Client: The target is putative phage shock protein E from Pseudomonadota: MSKLFQILFIGTTLISVTPLYAAAAQSAAGQTTQKSQSIWIDVRTLEEFNTGHLKGAVNIPHDQIAEKIRSISTDKTQQVNLYCHSGRRAESALQALKKLGYTNVVNHGSYQDLRKRFLH

The starting design is a 69-residue minibinder: MYRELRRIFRRYRRIGMERAIREMLRAWRRAGVDQERYSEYIGPLYDAADAGDRREFERTWRRILREFQ

Here is the predicted structure of the unmutated complex.
Amino acid sequence: MSKLFQILFIGTTLISVTPLYAAAAQSAAGQTTQKSQSIWIDVRTLEEFNTGHLKGAVNIPHDQIAEKIRSISTDKTQQVNLYCHSGRRAESALQALKKLGYTNVVNHGSYQDLRKRFLH
Amino acid sequence: MYRELRRIFRRYRRIGMERAIREMLRAWRRAGVDQERYSEYIGPLYDAADAGDRREFERTWRRILREFQ
């Protein structure tokens, strides 16, 4: 009488836990969102961009970035990576974005220096 | 091309550095100039224009003029 009931309870408990574990694991497996971790913006002119640019960078000239940044990202905490020819225009763009409340803007400086780093 | 770029250079202080660069690029397009061949000059010109650096703008423009002599 007692041995049969214990075996049934043990089997049932293990089965019940497995569905909860699988559901939790499936939720945790979403750790990699398809959302980009960061955005790269080339703040040079279109003419400069067309002569060569970082793969995946969006071109927004530095004097247009305040107008156009919302079409790229409305999340003001998203990392925005800026570069230009020497860093000067990227600094101007950084200040414009900070004035708009973007809190994670990085000036990476020169395209030529960045291109060398990404030779990997 | 040399004469047109020299004409733009004489006017750049009136029309502004960025406009002068755009007029040069427009002249290159009209003449079928391979802009990739001269791409090393475009970045420095735009940086000088942004900084208001007349000395660097003129130095770079004169280097371009020598390419078309």

Which site are we discussing?

Consultant: It comprises target residues E47, E48, T51, R88, R89, Q112 and R115 in helices, and T45, H62, H85 and S86 in loops. All structures and binding outcomes here are computed, not measured.

Client: The starting design has no reliable pose, so D50, in its third helix, has no assignable contacts. What does D50Q do to the interaction?

Consultant: It is predicted to loosen it. This mutant has no reliable pose either, so contacts can't explain why. The start remains our working design.

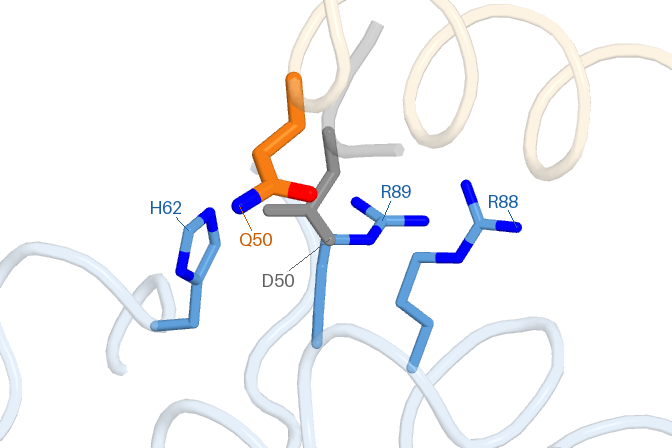
D50Q near target H62, R88 and R89, with the old side chain gray, the new one orange and target residues blue. In every panel, a dashed line is a polar contact in that particular model; the discussion ignores those that don't recur across predictions.

Client: I42, in the same helix, also has no known partner. Characterise the outcome of I42A.

Consultant: Impaired binding is predicted. The binder's placement stays uncertain, leaving the cause open.

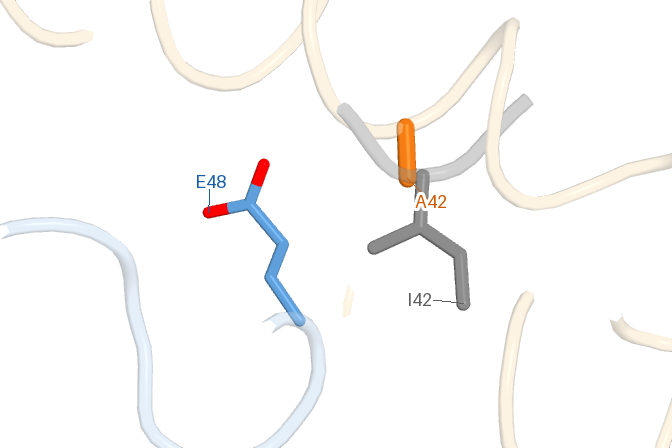
I42A beside target E48.

Client: Back at the unplaced D50, how would binding shift with D50S?

Consultant: It is expected to strengthen greatly, and D50S enters the working design. A credible pose appears, with S50 against target R89. Perhaps the small side chain lets helix 3 settle more easily in this sequence.

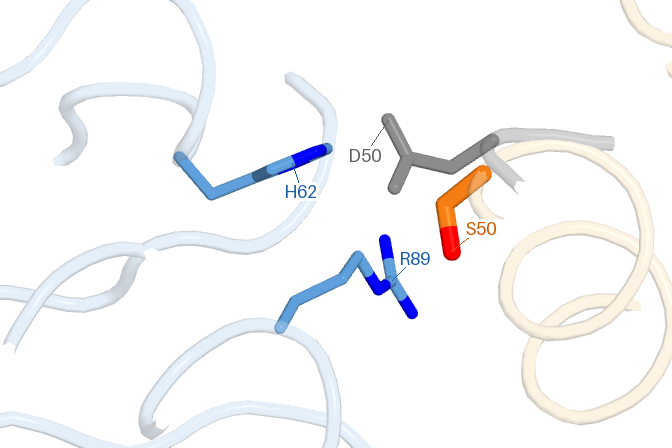
D50S with target H62 and R89, the old binder laid onto the new pose.

Client: Binder Q35, in helix 3, hydrogen-bonds to the backbone of target N50 and rests on T51. Is Q35I better, worse or a tie?

Consultant: Far worse, by prediction, and the pose becomes uncertain. Isoleucine's side chain cannot make that hydrogen bond, which may be the cause.

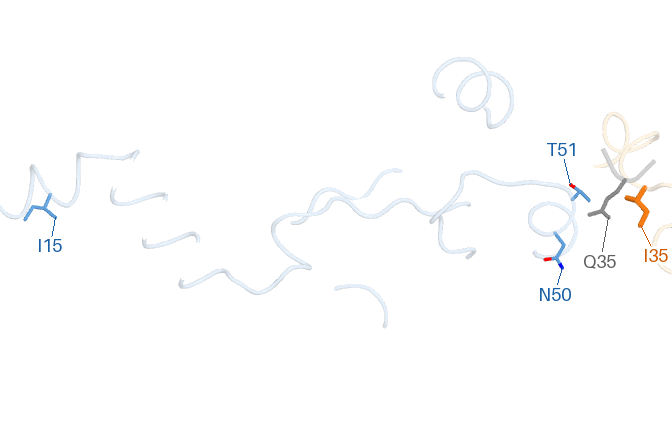
Q35I with target I15, N50 and T51.

Client: Now pair that mutation with one at nearby S39, which grazes target T51. Does Q35I/S39A hold the target more firmly than the working design?

Consultant: No, less firmly in the model. The pose shifts: I35 meets target E47, while A39 still grazes T51. Binder R29 gains a salt bridge to E47, and binder Y46 moves from target E48 to R89, but binder D47 loses H85 and its salt bridge to R89. S39A seems to soften the harm of I35 without cancelling it.

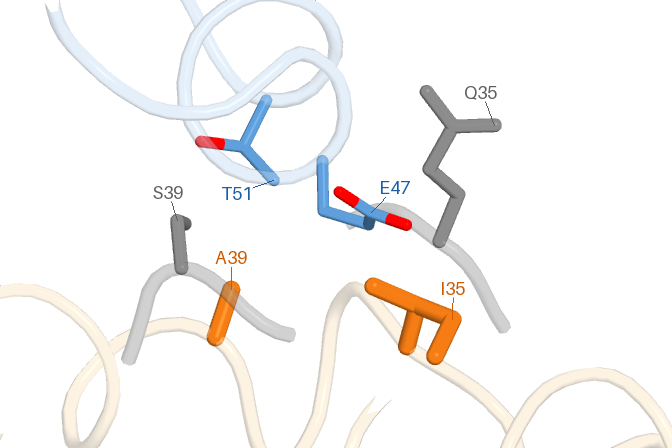
Q35I/S39A with target E47 and T51, the old binder laid onto the new pose.

Client: Binder Y46, in helix 3, lies against target T45 and E48. Say what Y46K does to the interaction.

Consultant: It loosens it sharply in the prediction, leaving no dependable pose. Lysine might seem suited to a neighbouring glutamate, but the broad aromatic ring probably matters more than charge.

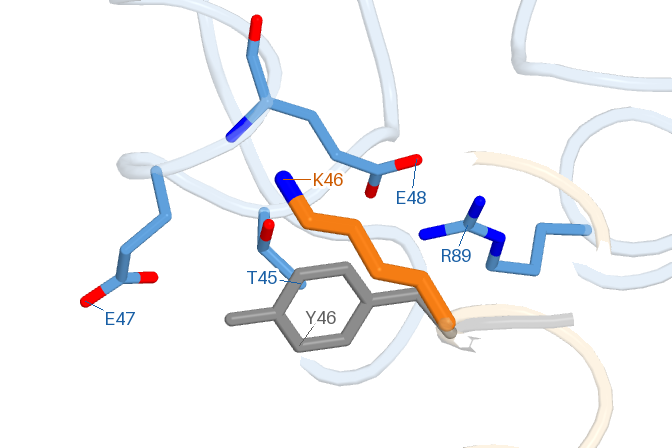
Y46K laid onto the earlier pose, with target T45, E47, E48 and R89.

Client: Binder I42 now touches target E48, and E56, in binder helix 4, forms a salt bridge with target R88. How would you characterise I42R/E56K?

Consultant: Severely impaired predicted binding, with no trustworthy placement. K56 may repel R88, and R42 may fit poorly, but the two effects can't be separated.

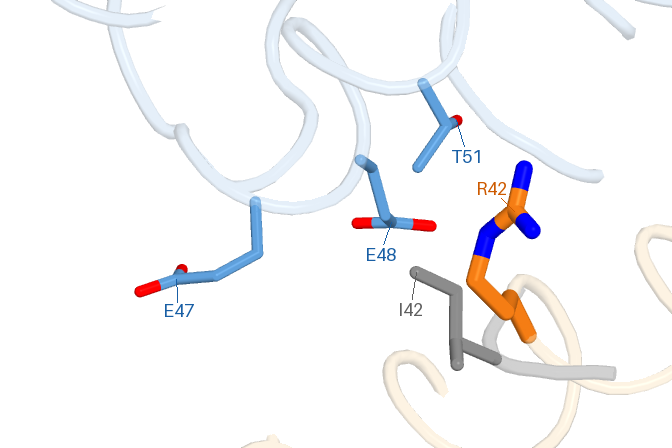
I42R laid onto the earlier pose, with target E47, E48 and T51.

Client: E18, in binder helix 2, makes no lasting target contact. Which way would E18L move binding?

Consultant: It is predicted to weaken greatly, and the pose is no longer defined. Interface contacts don't explain this; possibly the glutamate supports the binder's own fold.

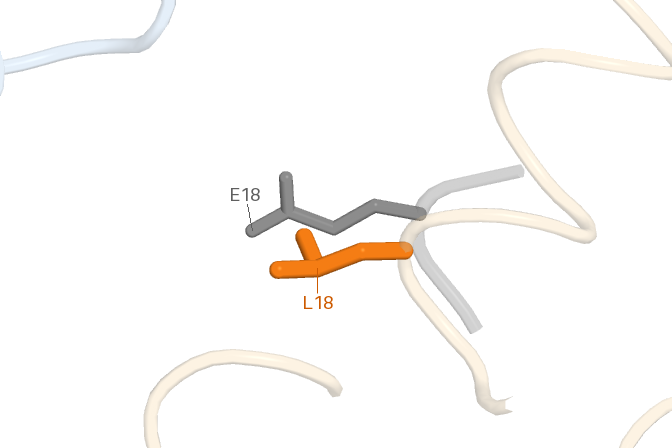
E18L, with no target residue close enough to draw.

Client: P44, in binder helix 3, sits against target H85. Tag P44D as better, worse or a tie.

Consultant: Better, as computed, so the working design now carries P44D/D50S. D44 hydrogen-bonds to H85, with a backbone bond as well. Binder E40 gains a hydrogen bond to target Q112, though binder I42 leaves target E48 and binder E56 loses its bridge to R88. Aspartate probably helps by offering polar groups that proline lacks.

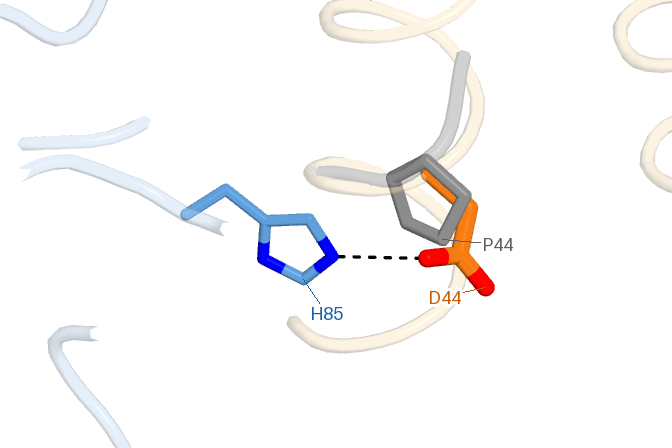
P44D beside target H85.

Client: E36, in binder helix 3, only brushes target T51. Does E36L leave the target more firmly bound?

Consultant: No, less firmly, according to the prediction. L36 does settle against T51, so closer contact alone isn't enough, and the contacts leave the loss unexplained.

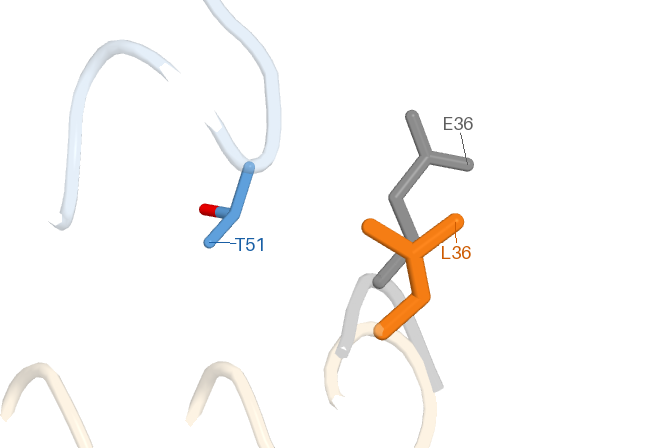
E36L beside target T51.

Client: Binder S50 rests on target R89, while I64, in binder helix 4, has no consistent target partner. What does S50D/I64V do to the interaction?

Consultant: It tightens the modelled interaction, and both mutations are kept. D50 nestles among target H62, R88 and R89, hydrogen-bonding to H62 and forming a salt bridge with R88. V64 still lacks a target partner. That suggests the aspartate helps, though neither mutation is tested alone here. The unplaced starting design also has D50, so its value may depend on D44 or V64.

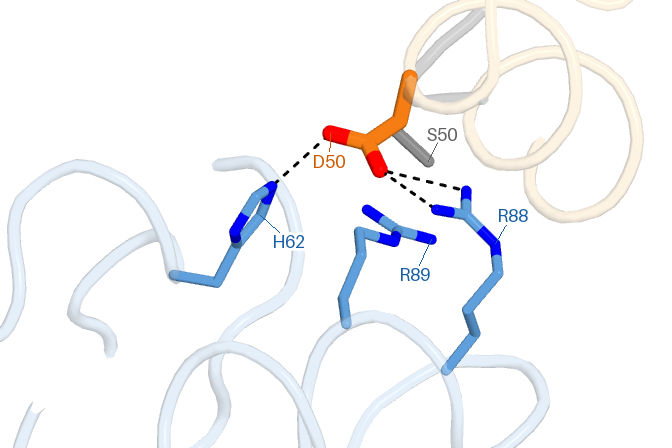
S50D among target H62, R88 and R89.

Client: L25, in binder helix 2, leans on target E47, and binder I42 now just skims target E48 and T51. Characterise L25N/I42Y.

Consultant: Greatly impaired binding is expected. Y42 lies against E47 and T51, but N25 hardly reaches E47. Binder R22 and Y46 both lose E47, and binder D47 loses its backbone hydrogen bond with target R88. Either the bulky ring or the loss of leucine could be unsettling the neighbours.

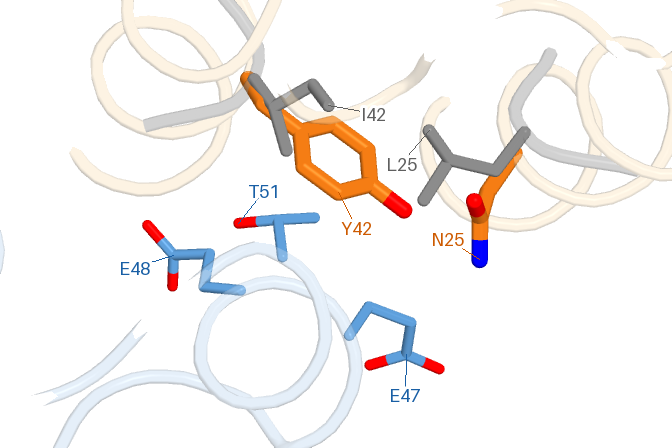
L25N/I42Y with target E47, E48 and T51.

Client: How would binding shift with just L25H, at that same contact with target E47?

Consultant: The prediction is that it would weaken. H25 keeps the E47 contact, but binder E40 loses its hydrogen bond to target Q112. Leucine's nonpolar shape may position the helices better.

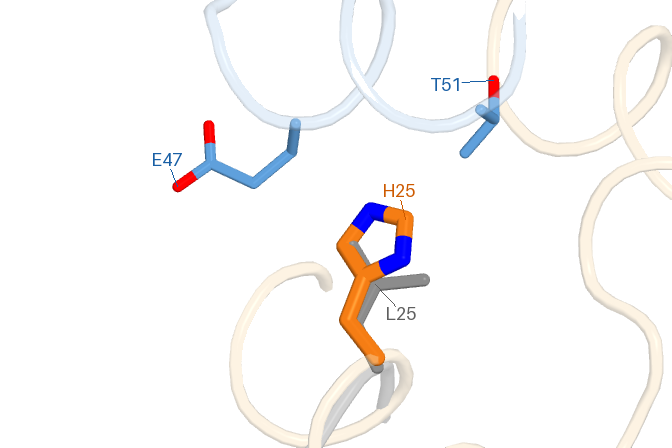
L25H with target E47 and T51.

Client: Binder Y46 now spans target T45, E47 and E48. Better, worse or a tie for Y46L?

Consultant: Far worse in the model, with no convincing pose. Hydrophobic character alone apparently can't replace tyrosine's reach and flat face.

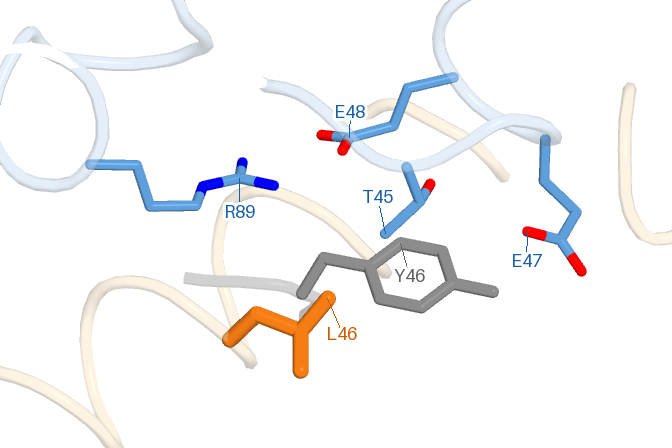
Y46L with target T45, E47, E48 and R89.

Client: Binder E36 lightly touches target T51 and R115. I'm curious whether E36D gives a firmer hold.

Consultant: No, the predicted hold is less firm. D36 still brushes T51 but no longer R115. Since leucine also does worse, glutamate's length and charge may both count, although these contacts are faint.

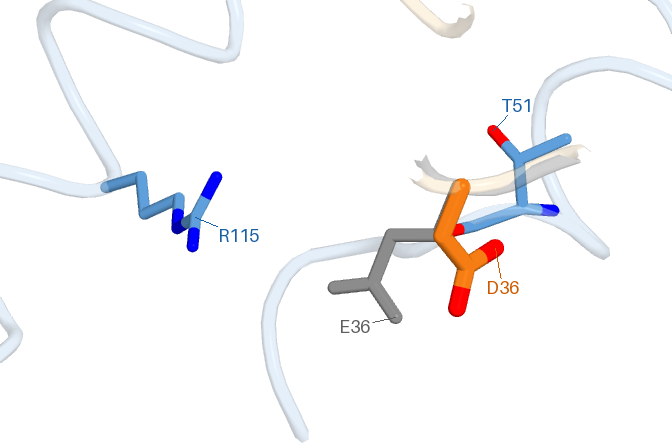
E36D with target T51 and R115.

Client: Binder Q35 now only grazes target T51, while binder D50 engages target H62, R88 and R89. Say what Q35N/D50E does.

Consultant: It is predicted to loosen the interaction. N35 still grazes T51, but E50 retains only R89. Glutamate may be too long for the bonds to H62 and R88, though Q35N could share the blame.

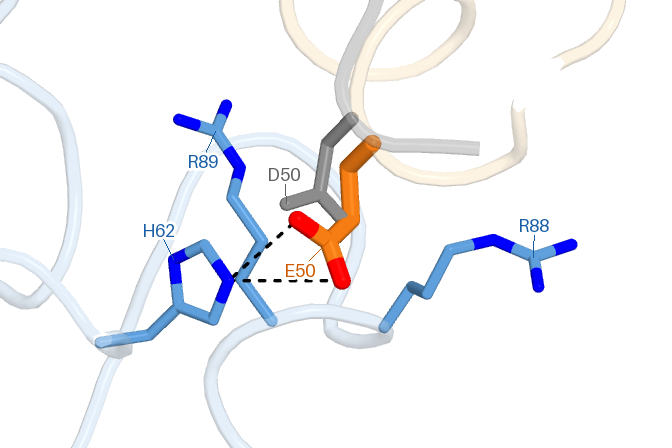
D50E with target H62, R88 and R89.

Client: Return to binder L25, against target E47. What is the binding outcome of L25P?

Consultant: Heavily impaired, as modelled. P25 has no stable target contact. Binder Y38 and S39 pick up target T51, the latter by a hydrogen bond, but target R88 loses its backbone bond with binder D47 and its packing and salt bridge with D50. Proline probably distorts helix 2.

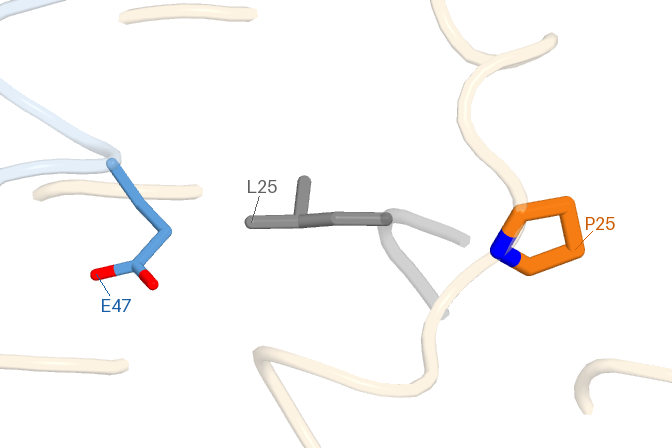
L25P near target E47.

Client: And how would binding respond to Y46T, replacing the ring that covers target T45, E47 and E48?

Consultant: It is expected to weaken greatly. T46 touches target E48 and R89 instead, while binder R22 loses target E47 and binder D50 loses its packing against H62. Like lysine and leucine, threonine seems unable to cover the same surface.

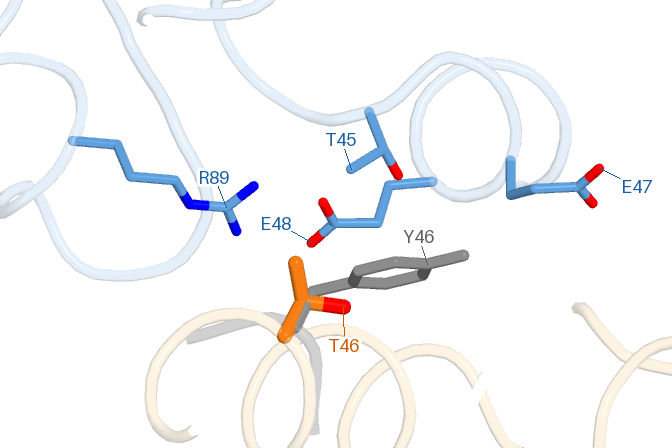
Y46T with target T45, E47, E48 and R89.

Client: R22, in binder helix 2, lies against target E47. Which tag does R22Y get: better, worse or tie?

Consultant: Worse, by prediction. Y22 scarcely meets E47, and binder E40 loses both its hydrogen bond and its packing with target Q112. A flexible, positive arginine plausibly suits the acidic E47 better.

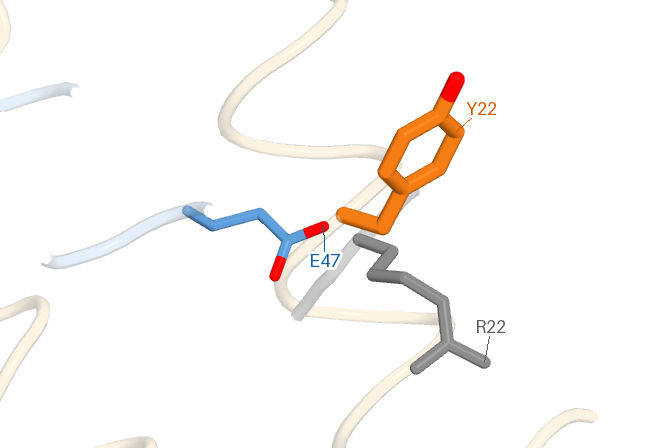
R22Y beside target E47.

Client: Which design is best overall?

Consultant: The working design that emerges from S50D/I64V, predicted to bind far better than the start. Because position 50 returns to aspartate, its net mutations are P44D/I64V: MYRELRRIFRRYRRIGMERAIREMLRAWRRAGVDQERYSEYIGDLYDAADAGDRREFERTWRRVLREFQ

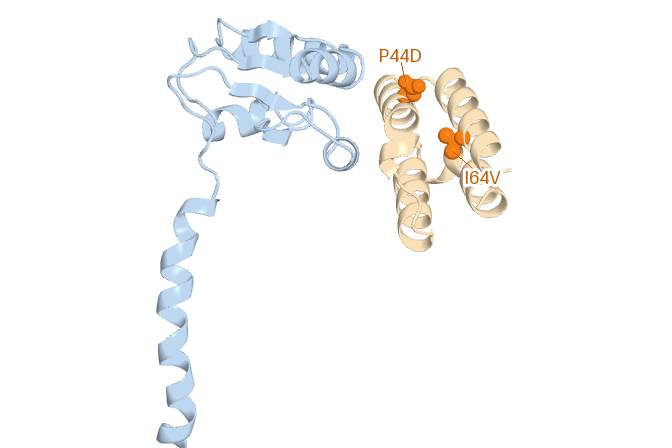
The final complex, with the target pale blue, the binder pale orange and side chains that differ from the start as orange spheres.

Client: So what does this target want from a binder?

Consultant: The predictions favor an acidic helix 3 facing the target's histidines and arginines. Binder D44 hydrogen-bonds to target H85. Binder D47 touches H85, hydrogen-bonds to S86, makes a backbone bond with R88 and forms a salt bridge with R89. Binder D50 engages H62, R88 and R89, although serine does better there in the starting sequence. Binder E40 adds a hydrogen bond to target Q112.

On the target's acidic patch, they favor tyrosine at binder position 46, covering T45, E47 and E48, with binder R22 and L25 against E47.

They disfavor swapping Y46 for lysine, leucine or threonine, putting polar residues or proline at 25, and probably lengthening D50. Binder E18, Q35, E36 and I42 are also best kept: despite little or no target contact in the final design, every mutant that alters them is predicted to bind less well.